Tuning a nanobody against a Rieske domain protein

The starting design was a 118-residue nanobody seated against a Rieske domain-containing protein from unclassified Euryarchaeota, with all three of its CDR loops in contact. All structures and changes in binding described here were computed, not measured in the lab.

Target: MSTDVVLCKVADIPDGTIKHFEIMGYDLAAIHVGGTFYGLDAACTYKWANLADGTIDSERMVLICSDCKGSWDLKTGQPVDPPAQFPLTVYEVATVGDDVILTFTY

Starting nanobody: QVQLVESGGGLVQPGGSLRLSCAASGFTFSNYVMIWVRQAPGKGPEWIAYIYRGRPIIRDDSTKGRFTISRDNAKNTLYLQMTSLKPEDTALYYCARKSVHRIKPDYRGPGTQVTVSS

Backbone model:
Amino acid sequence: MSTDVVLCKVADIPDGTIKHFEIMGYDLAAIHVGGTFYGLDAACTYKWANLADGTIDSERMVLICSDCKGSWDLKTGQPVDPPAQFPLTVYEVATVGDDVILTFTY
Amino acid sequence: QVQLVESGGGLVQPGGSLRLSCAASGFTFSNYVMIWVRQAPGKGPEWIAYIYRGRPIIRDDSTKGRFTISRDNAKNTLYLQMTSLKPEDTALYYCARKSVHRIKPDYRGPGTQVTVSS
Repeated sequence: MSTDVVLCKVADIPDGTIKHFEIMGYDLAAIHVGGTFYGLDAACTYKWANLADGTIDSERMVLICSDCKGSWDLKTGQPVDPPAQFPLTVYEVATVGDDVILTFTY
Repeated sequence: QVQLVESGGGLVQPGGSLRLSCAASGFTFSNYVMIWVRQAPGKGPEWIAYIYRGRPIIRDDSTKGRFTISRDNAKNTLYLQMTSLKPEDTALYYCARKSVHRIKPDYRGPGTQVTVSS
């Protein structure tokens, strides 16, 4: 099952930043890098920290957890740096005009 | 109604072993991340182990090699096998459940006391 959800305006997530959303009972992170948006689960699969409080390494295209320092690939959700072990679910995010739209799959 | 009920705690000497159980009801047990948490008096909660997608993970370095988390989905029961117990393991141990898509657990049990003392 899937549905499109308007998250926010592009300007609400400045380049290089991460924003948390609660969508249909899920904690999600929307990530803006260089005009492209990525969607991932916000719950760190190691210590359950909020990944929206993390940082982005745009050279390696990974999301880094502020607590455990594990990292996940923005495109695939696959773990990169330890202690990350389990992937994050990836959600398609696109822009339509100045709207940021997430395809929520459930 | 969701319920989590722990058992198996008690008083044990240093070097001893205990097996904790957490009986779950009121939800589809196999769909959730299950967690063991401990809290010593005057200290914050310490999330020591979880089991996710059938894969156990011990997160506390001081318990690696000594504690094993497991689950039996047919019995709706979570376990913590503890060996080589030390006085610093003395705490209230409780289980919690978490959706993989949420940051925080949404339910915990009342806990079972583990006291390691000679």

Numbering is sequential along each chain and follows no antibody scheme. The binder's Val33, Ile35, Trp47, Tyr50 and Lys98 gathered around Trp48 on a target loop, while CDR2 covered the target's Tyr46 and Phe86. In CDR3, residues 101 to 103 lay along the target strand bearing Tyr26 and Asp27. Each mutant was made from the best design so far and compared with it, and only improvements were carried forward.

Y52I was predicted to be detrimental to binding. Tyr52 in CDR2 had rested against the target's Phe86, and the mutant could not be placed reliably. A short, branched side chain probably made a poor substitute for the ring.

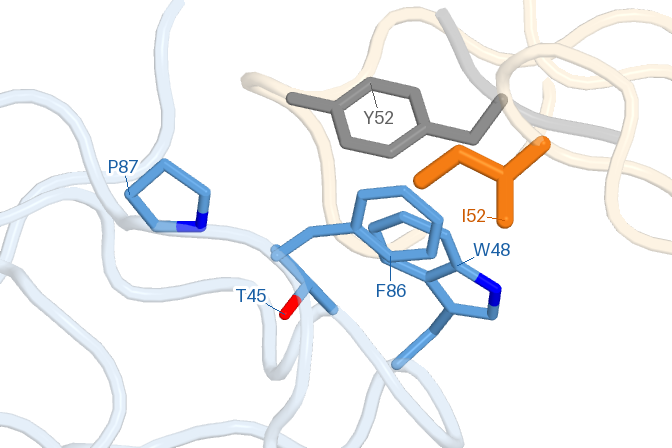
Y52I near target Trp48 and Phe86, with the old side chain gray, the new one orange and target residues blue. These views use one predicted model apiece and draw its polar contacts as dashes; a bond that most other predictions lack is treated as absent in the text.

The computed effect of H101F+I103L was strongly unfavorable. His101 had hydrogen-bonded to the target's Asp41 and the backbone of Asp27, while Ile103 had nestled among its Asp27, Ala42, Ala43 and Asn50. No dependable complex emerged, and the two CDR3 edits could not be judged separately.

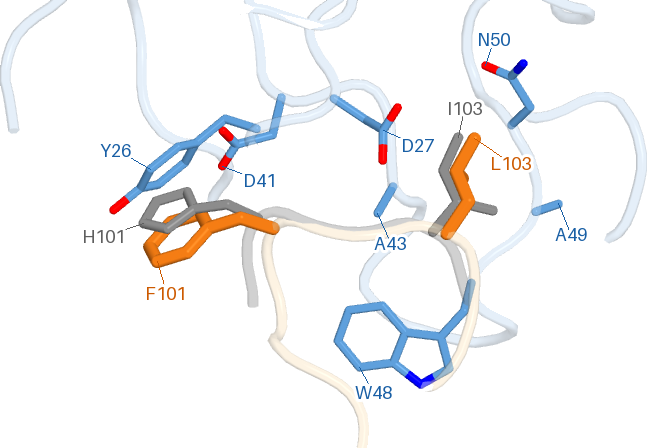
H101F+I103L near target Tyr26, Asp27, Asp41 and Asn50.

Carrying H101F+R102L, the binder was expected to bind far worse than the best design so far. Arg102 had formed salt bridges with the target's Glu22 and Asp27. The mutant's placement was uncertain, but two hydrocarbon side chains plausibly suited this acidic patch poorly.

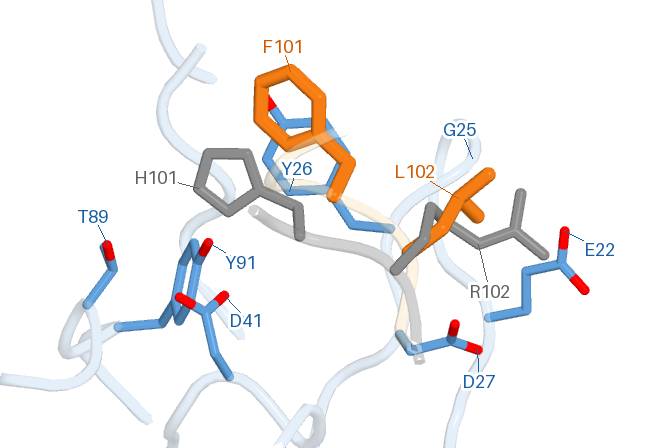
H101F+R102L near target Glu22, Tyr26, Asp27 and Asp41.

In models of the complex, the Y52F+I103V mutant bound less favorably. One edit removed a hydroxyl beside the target's Phe86, and the other shortened the side chain against its Ala42 and Ala43. Without a trustworthy structure, it was unclear which trimming mattered.

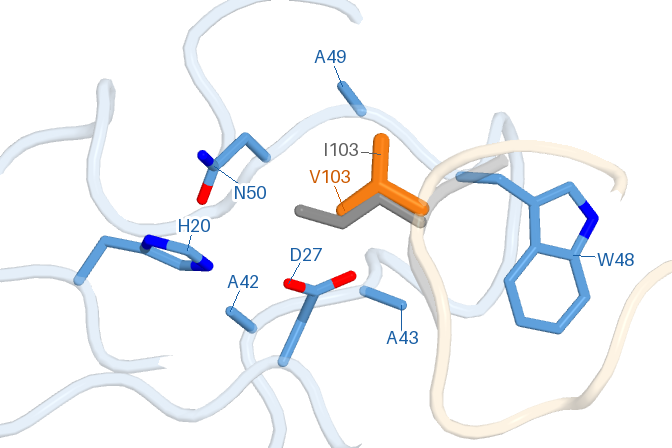
I103V near target Asp27, Ala42, Ala43 and Asn50.

R53P+I57V+R102L likely made a much looser binder, by prediction, and left its position unresolved. In CDR2, Arg53 had lacked a steady partner and Ile57 had only grazed the target's Gln85 and Phe86. Losing the Arg102 salt bridges may have hurt, but proline could also have distorted the loop.

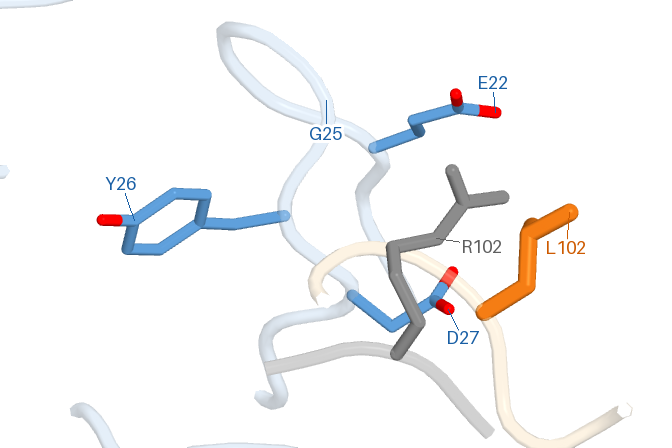
R102L near target Glu22, Gly25, Tyr26 and Asp27.

With H101F alone, the modelled binder may well have bound far less avidly, and it found no convincing fit. Phenylalanine offers a ring to lay against the target's Tyr26, as histidine had done, but no nitrogen to bond with its Asp41. The polarity of His101 therefore seemed important.

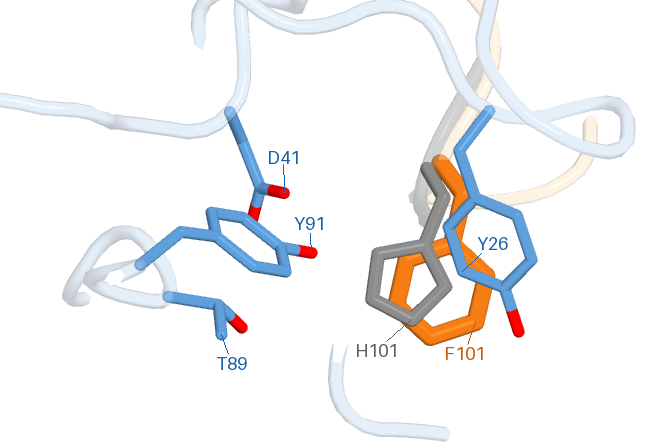
H101F near target Tyr26, Asp41, Thr89 and Tyr91.

R102T+I103N appeared highly detrimental to predicted binding. Threonine could not replace the salt bridges to the target's Glu22 and Asp27, and asparagine put a polar amide where isoleucine had met two target alanines. Either could have contributed, though no reliable geometry showed how.

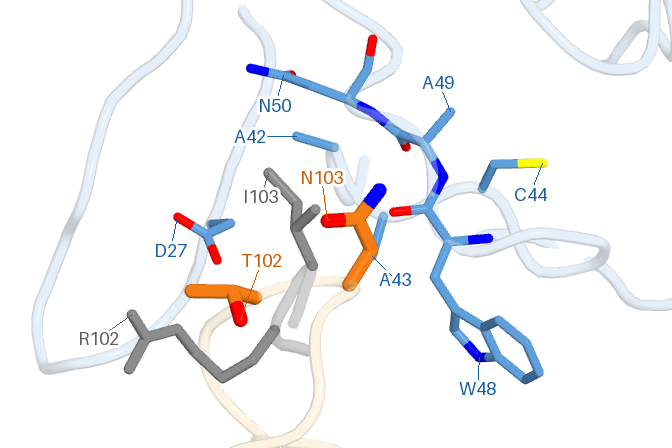
R102T+I103N near target Asp27, Ala42, Ala43 and Asn50.

The predicted effect of R55L+I103H was unfavorable. Leu55 in CDR2 touched the target's Phe86, as arginine had. His103 kept the backbone hydrogen bond to the target's Asp27 and most of the packing, but lost contact with its Ala42. So small a difference gave no clear explanation.

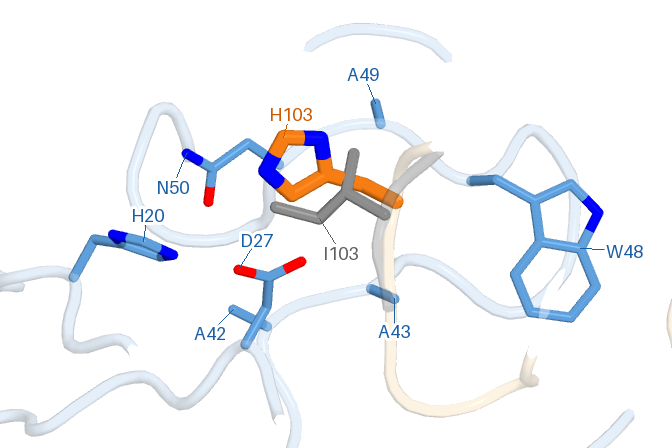
I103H near target Asp27, Ala42, Ala43 and Asn50.

Carrying R55G+R102S, the binder was computed to bind far worse, with no settled orientation. Glycine removed the side chain that had leaned on the target's Phe86, and serine removed the charge facing its Glu22 and Asp27. Weakening two patches at once may have been too much.

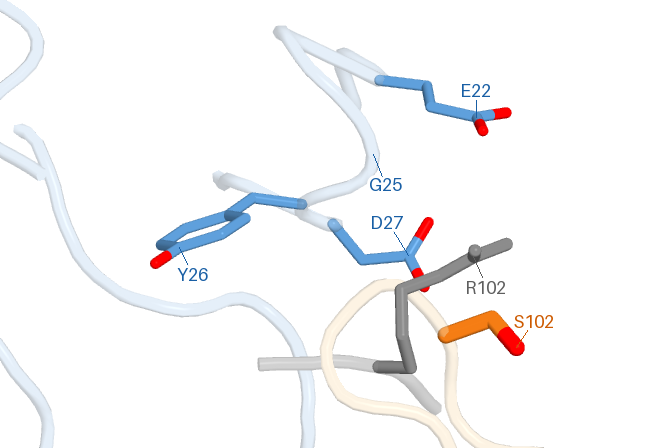
R102S near target Glu22, Gly25, Tyr26 and Asp27.

In the modelled complex, the R55W+I103Y mutant bound less favorably. Trp55 still met the target's Phe86, and Tyr103 retained its hold on target Asp27, Ala43 and Asn50, though not Ala42. The larger rings added bulk without finding new partners.

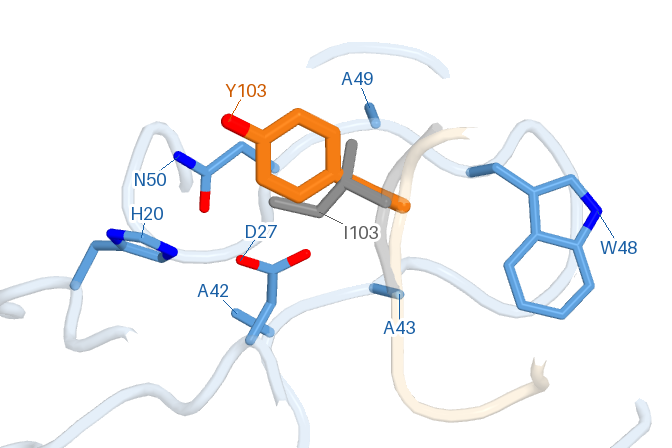
I103Y near target Asp27, Ala42, Ala43 and Asn50.

I35Y+I57T+R102H was predicted to give a looser binder, whose placement remained doubtful. Tyrosine in CDR1 may have crowded the target's Trp48, which Ile35 had touched, and histidine was unlikely to reproduce the salt bridges of Arg102. Ile57 had had little contact to lose.

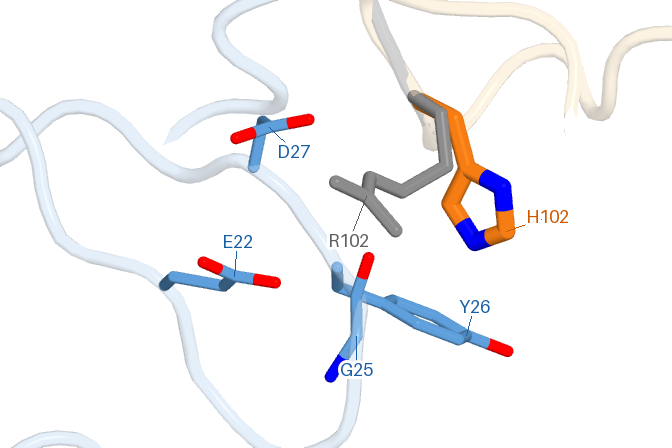
R102H near target Glu22, Gly25, Tyr26 and Asp27.

With I103L, the binder may well have bound far more avidly, according to the prediction, and this became the best design so far. Leu103 kept the backbone hydrogen bond to the target's Asp27 and lay against its Asp27, Ala43 and Asn50, giving up Ala42. Histidine and tyrosine had shown the same partners, so contacts alone did not explain the gain. Perhaps an aliphatic side chain branching farther from the backbone fitted more comfortably. The earlier pairing with H101F had concealed this benefit.

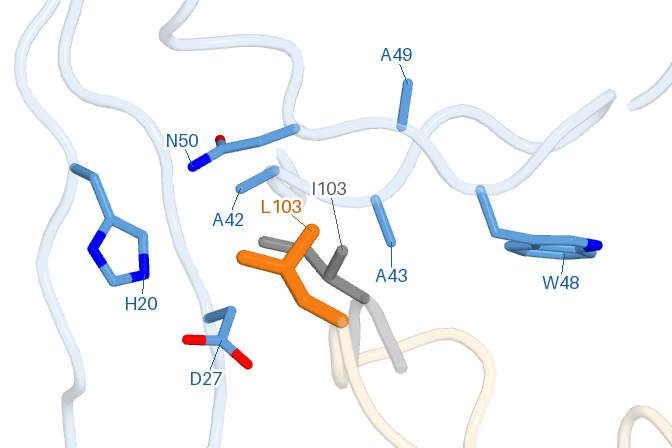
I103L near target Asp27, Ala42, Ala43 and Asn50.

Y52W+V100T appeared detrimental to computed binding. In the Leu103 design, Tyr52 touched the target's Trp48 and Phe86, and Val100 in CDR3 also touched Trp48. Both replacements kept those partners, so any cost presumably lay in subtler matters, such as a bulkier ring or a hydroxyl against a nonpolar surface.

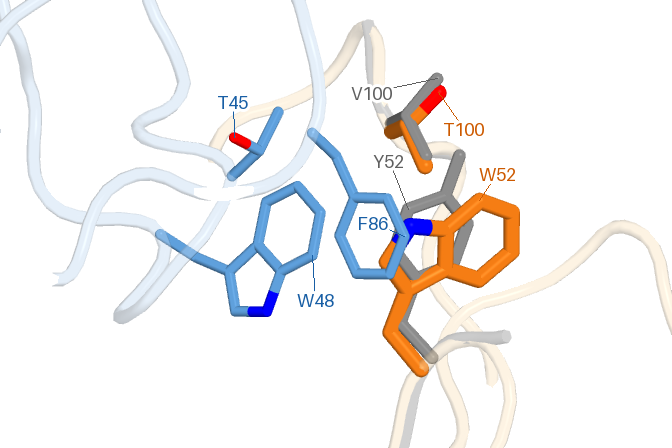
Y52W+V100T near target Thr45, Trp48 and Phe86.

The modelled effect of I57W+R102S was favorable, and both edits were carried forward. Trp57 reached the target's Lys47 as well as Tyr46, which isoleucine had already touched. Ser102 gave up both salt bridges and the packing against target Gly25 and Tyr26, but kept a hydrogen bond to the Gly25 backbone. Neither edit could be credited alone, yet arginine was evidently dispensable in this setting.

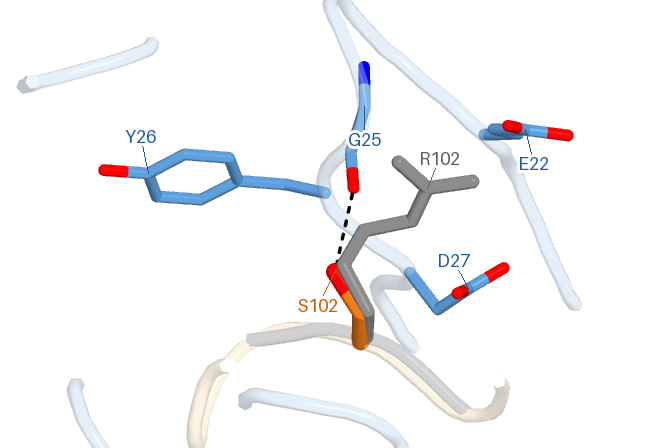
R102S near target Glu22, Gly25, Tyr26 and Asp27.

Carrying R55L+W57I+K98M, the binder was expected to bind worse than the best design so far. Leu55 stayed on the target's Tyr46 and Phe86 but lost arginine's hydrogen bond to its Gln85, and Ile57 no longer reached its Lys47. Met98 remained against target Trp48, to which Ser102 gained a backbone hydrogen bond, apparently too little to compensate.

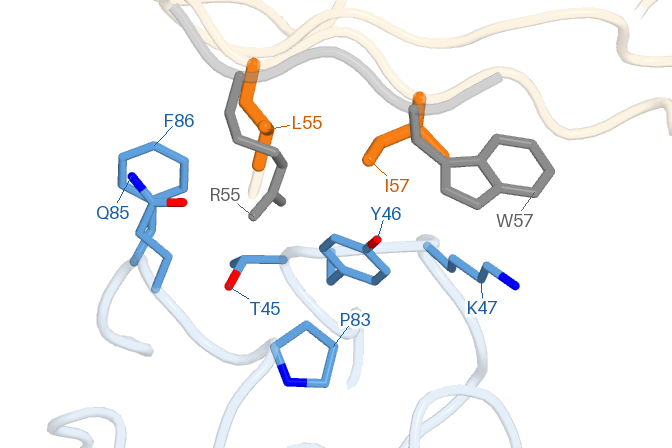
R55L+W57I near target Tyr46, Lys47, Gln85 and Phe86.

In models of the complex, the V33I+V100I+S102R mutant bound far less favorably. Arg102 recovered its salt bridges and Tyr50 gained a hydrogen bond to the backbone of target Tyr46, although Trp57 lost contact with that residue. Both isoleucines still touched the target's Trp48 and may have crowded it. Extra polar contacts were no guarantee of improvement.

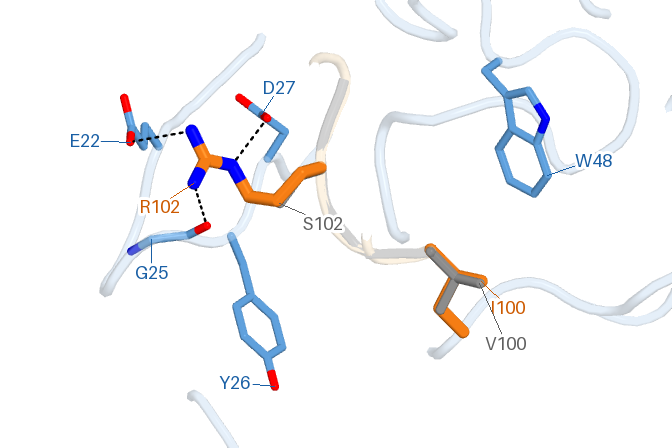
V100I+S102R near target Glu22, Asp27 and Trp48.

K98I likely made the binder much looser, by prediction, and yielded no credible arrangement. Lys98 in CDR3 had lain against the target's Trp48. A long, flexible chain can stretch along an indole ring, whereas isoleucine, shorter and branched beside the backbone, probably could not.

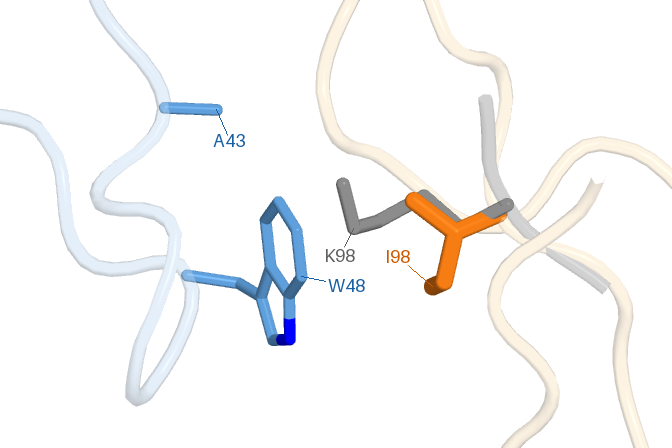
K98I near target Ala43 and Trp48.

With Y50Q+R55L+W57I, the modelled binder may well have bound more avidly, and all three CDR2 edits were kept. Gln50 traded tyrosine's packing against the target's Lys47 and Trp48 for a hydrogen bond to the backbone of its Tyr46. Leu55 lost the bond to target Gln85 but still covered Tyr46 and Phe86. This time Ile57 reached both Tyr46 and Lys47, and the binder's Arg59 gained a hydrogen bond to the Lys47 backbone. A slimmer residue at position 50 may have let the two surfaces settle together.

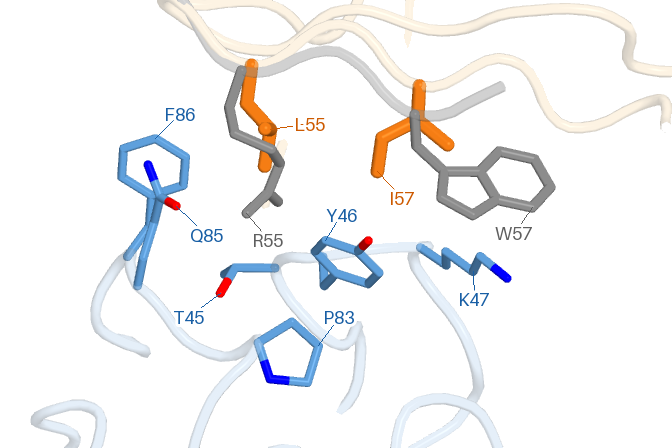
R55L+W57I near target Tyr46, Lys47, Gln85 and Phe86.

K98M appeared inconsequential for predicted binding and was not kept. Methionine preserved the contact with the target's Trp48, Ser102 gained a backbone hydrogen bond to that residue, and Ile57 slipped off the target's Lys47. Shape thus seemed to matter more than charge at position 98. This mutant also differed from the earlier R55L+W57I+K98M mutant only by Y50Q and fared better, which singled out glutamine as helpful in that background.

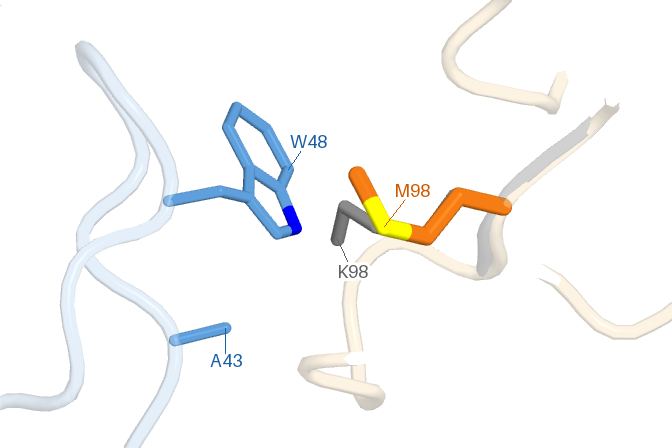
K98M near target Ala43 and Trp48.

The best design overall carried Y50Q+R55L+R102S+I103L, with position 57 back at its original isoleucine. It was predicted to bind far better than the starting design, through a confidently modelled interface.

Final nanobody: QVQLVESGGGLVQPGGSLRLSCAASGFTFSNYVMIWVRQAPGKGPEWIAQIYRGLPIIRDDSTKGRFTISRDNAKNTLYLQMTSLKPEDTALYYCARKSVHSLKPDYRGPGTQVTVSS

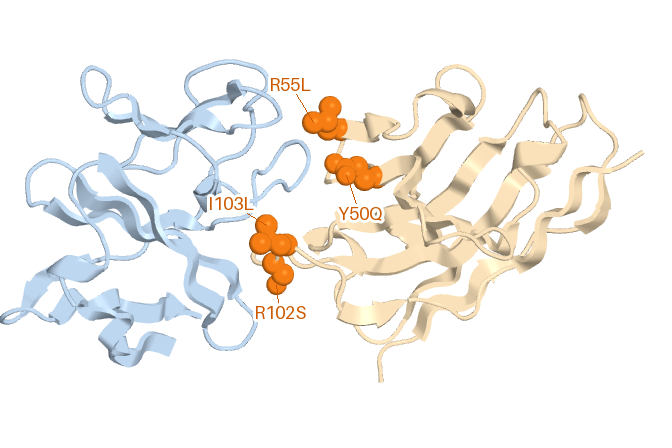
The whole final complex, with the target pale blue, the binder pale orange and side chains that differ from the start as orange spheres.

Along the target's strand, the predictions favored backbone hydrogen bonds from CDR3 to Asp27, a histidine at binder position 101 to engage target Asp41, and a leucine at 103 against target Ala43 and Asn50. Phenylalanine at 101 was costly, and mutants with smaller, polar or aromatic residues at 103 all lost ground, though each carried another edit. With Leu103 present, a serine at 102 bonding to the backbone of target Gly25 sufficed without salt bridges.

Around the target's Trp48, the predictions favored a long, unbranched lysine or methionine at binder position 98 and keeping the small valines at 33 and 100. Across the target's Tyr46, Lys47 and Phe86, they favored backbone-directed hydrogen bonds from the binder's Gln50 and Arg59, with packing from Tyr52, Leu55 and Ile57. They argued against isoleucine at 52 or 98 and, less conclusively, against adding bulk around the target's Trp48.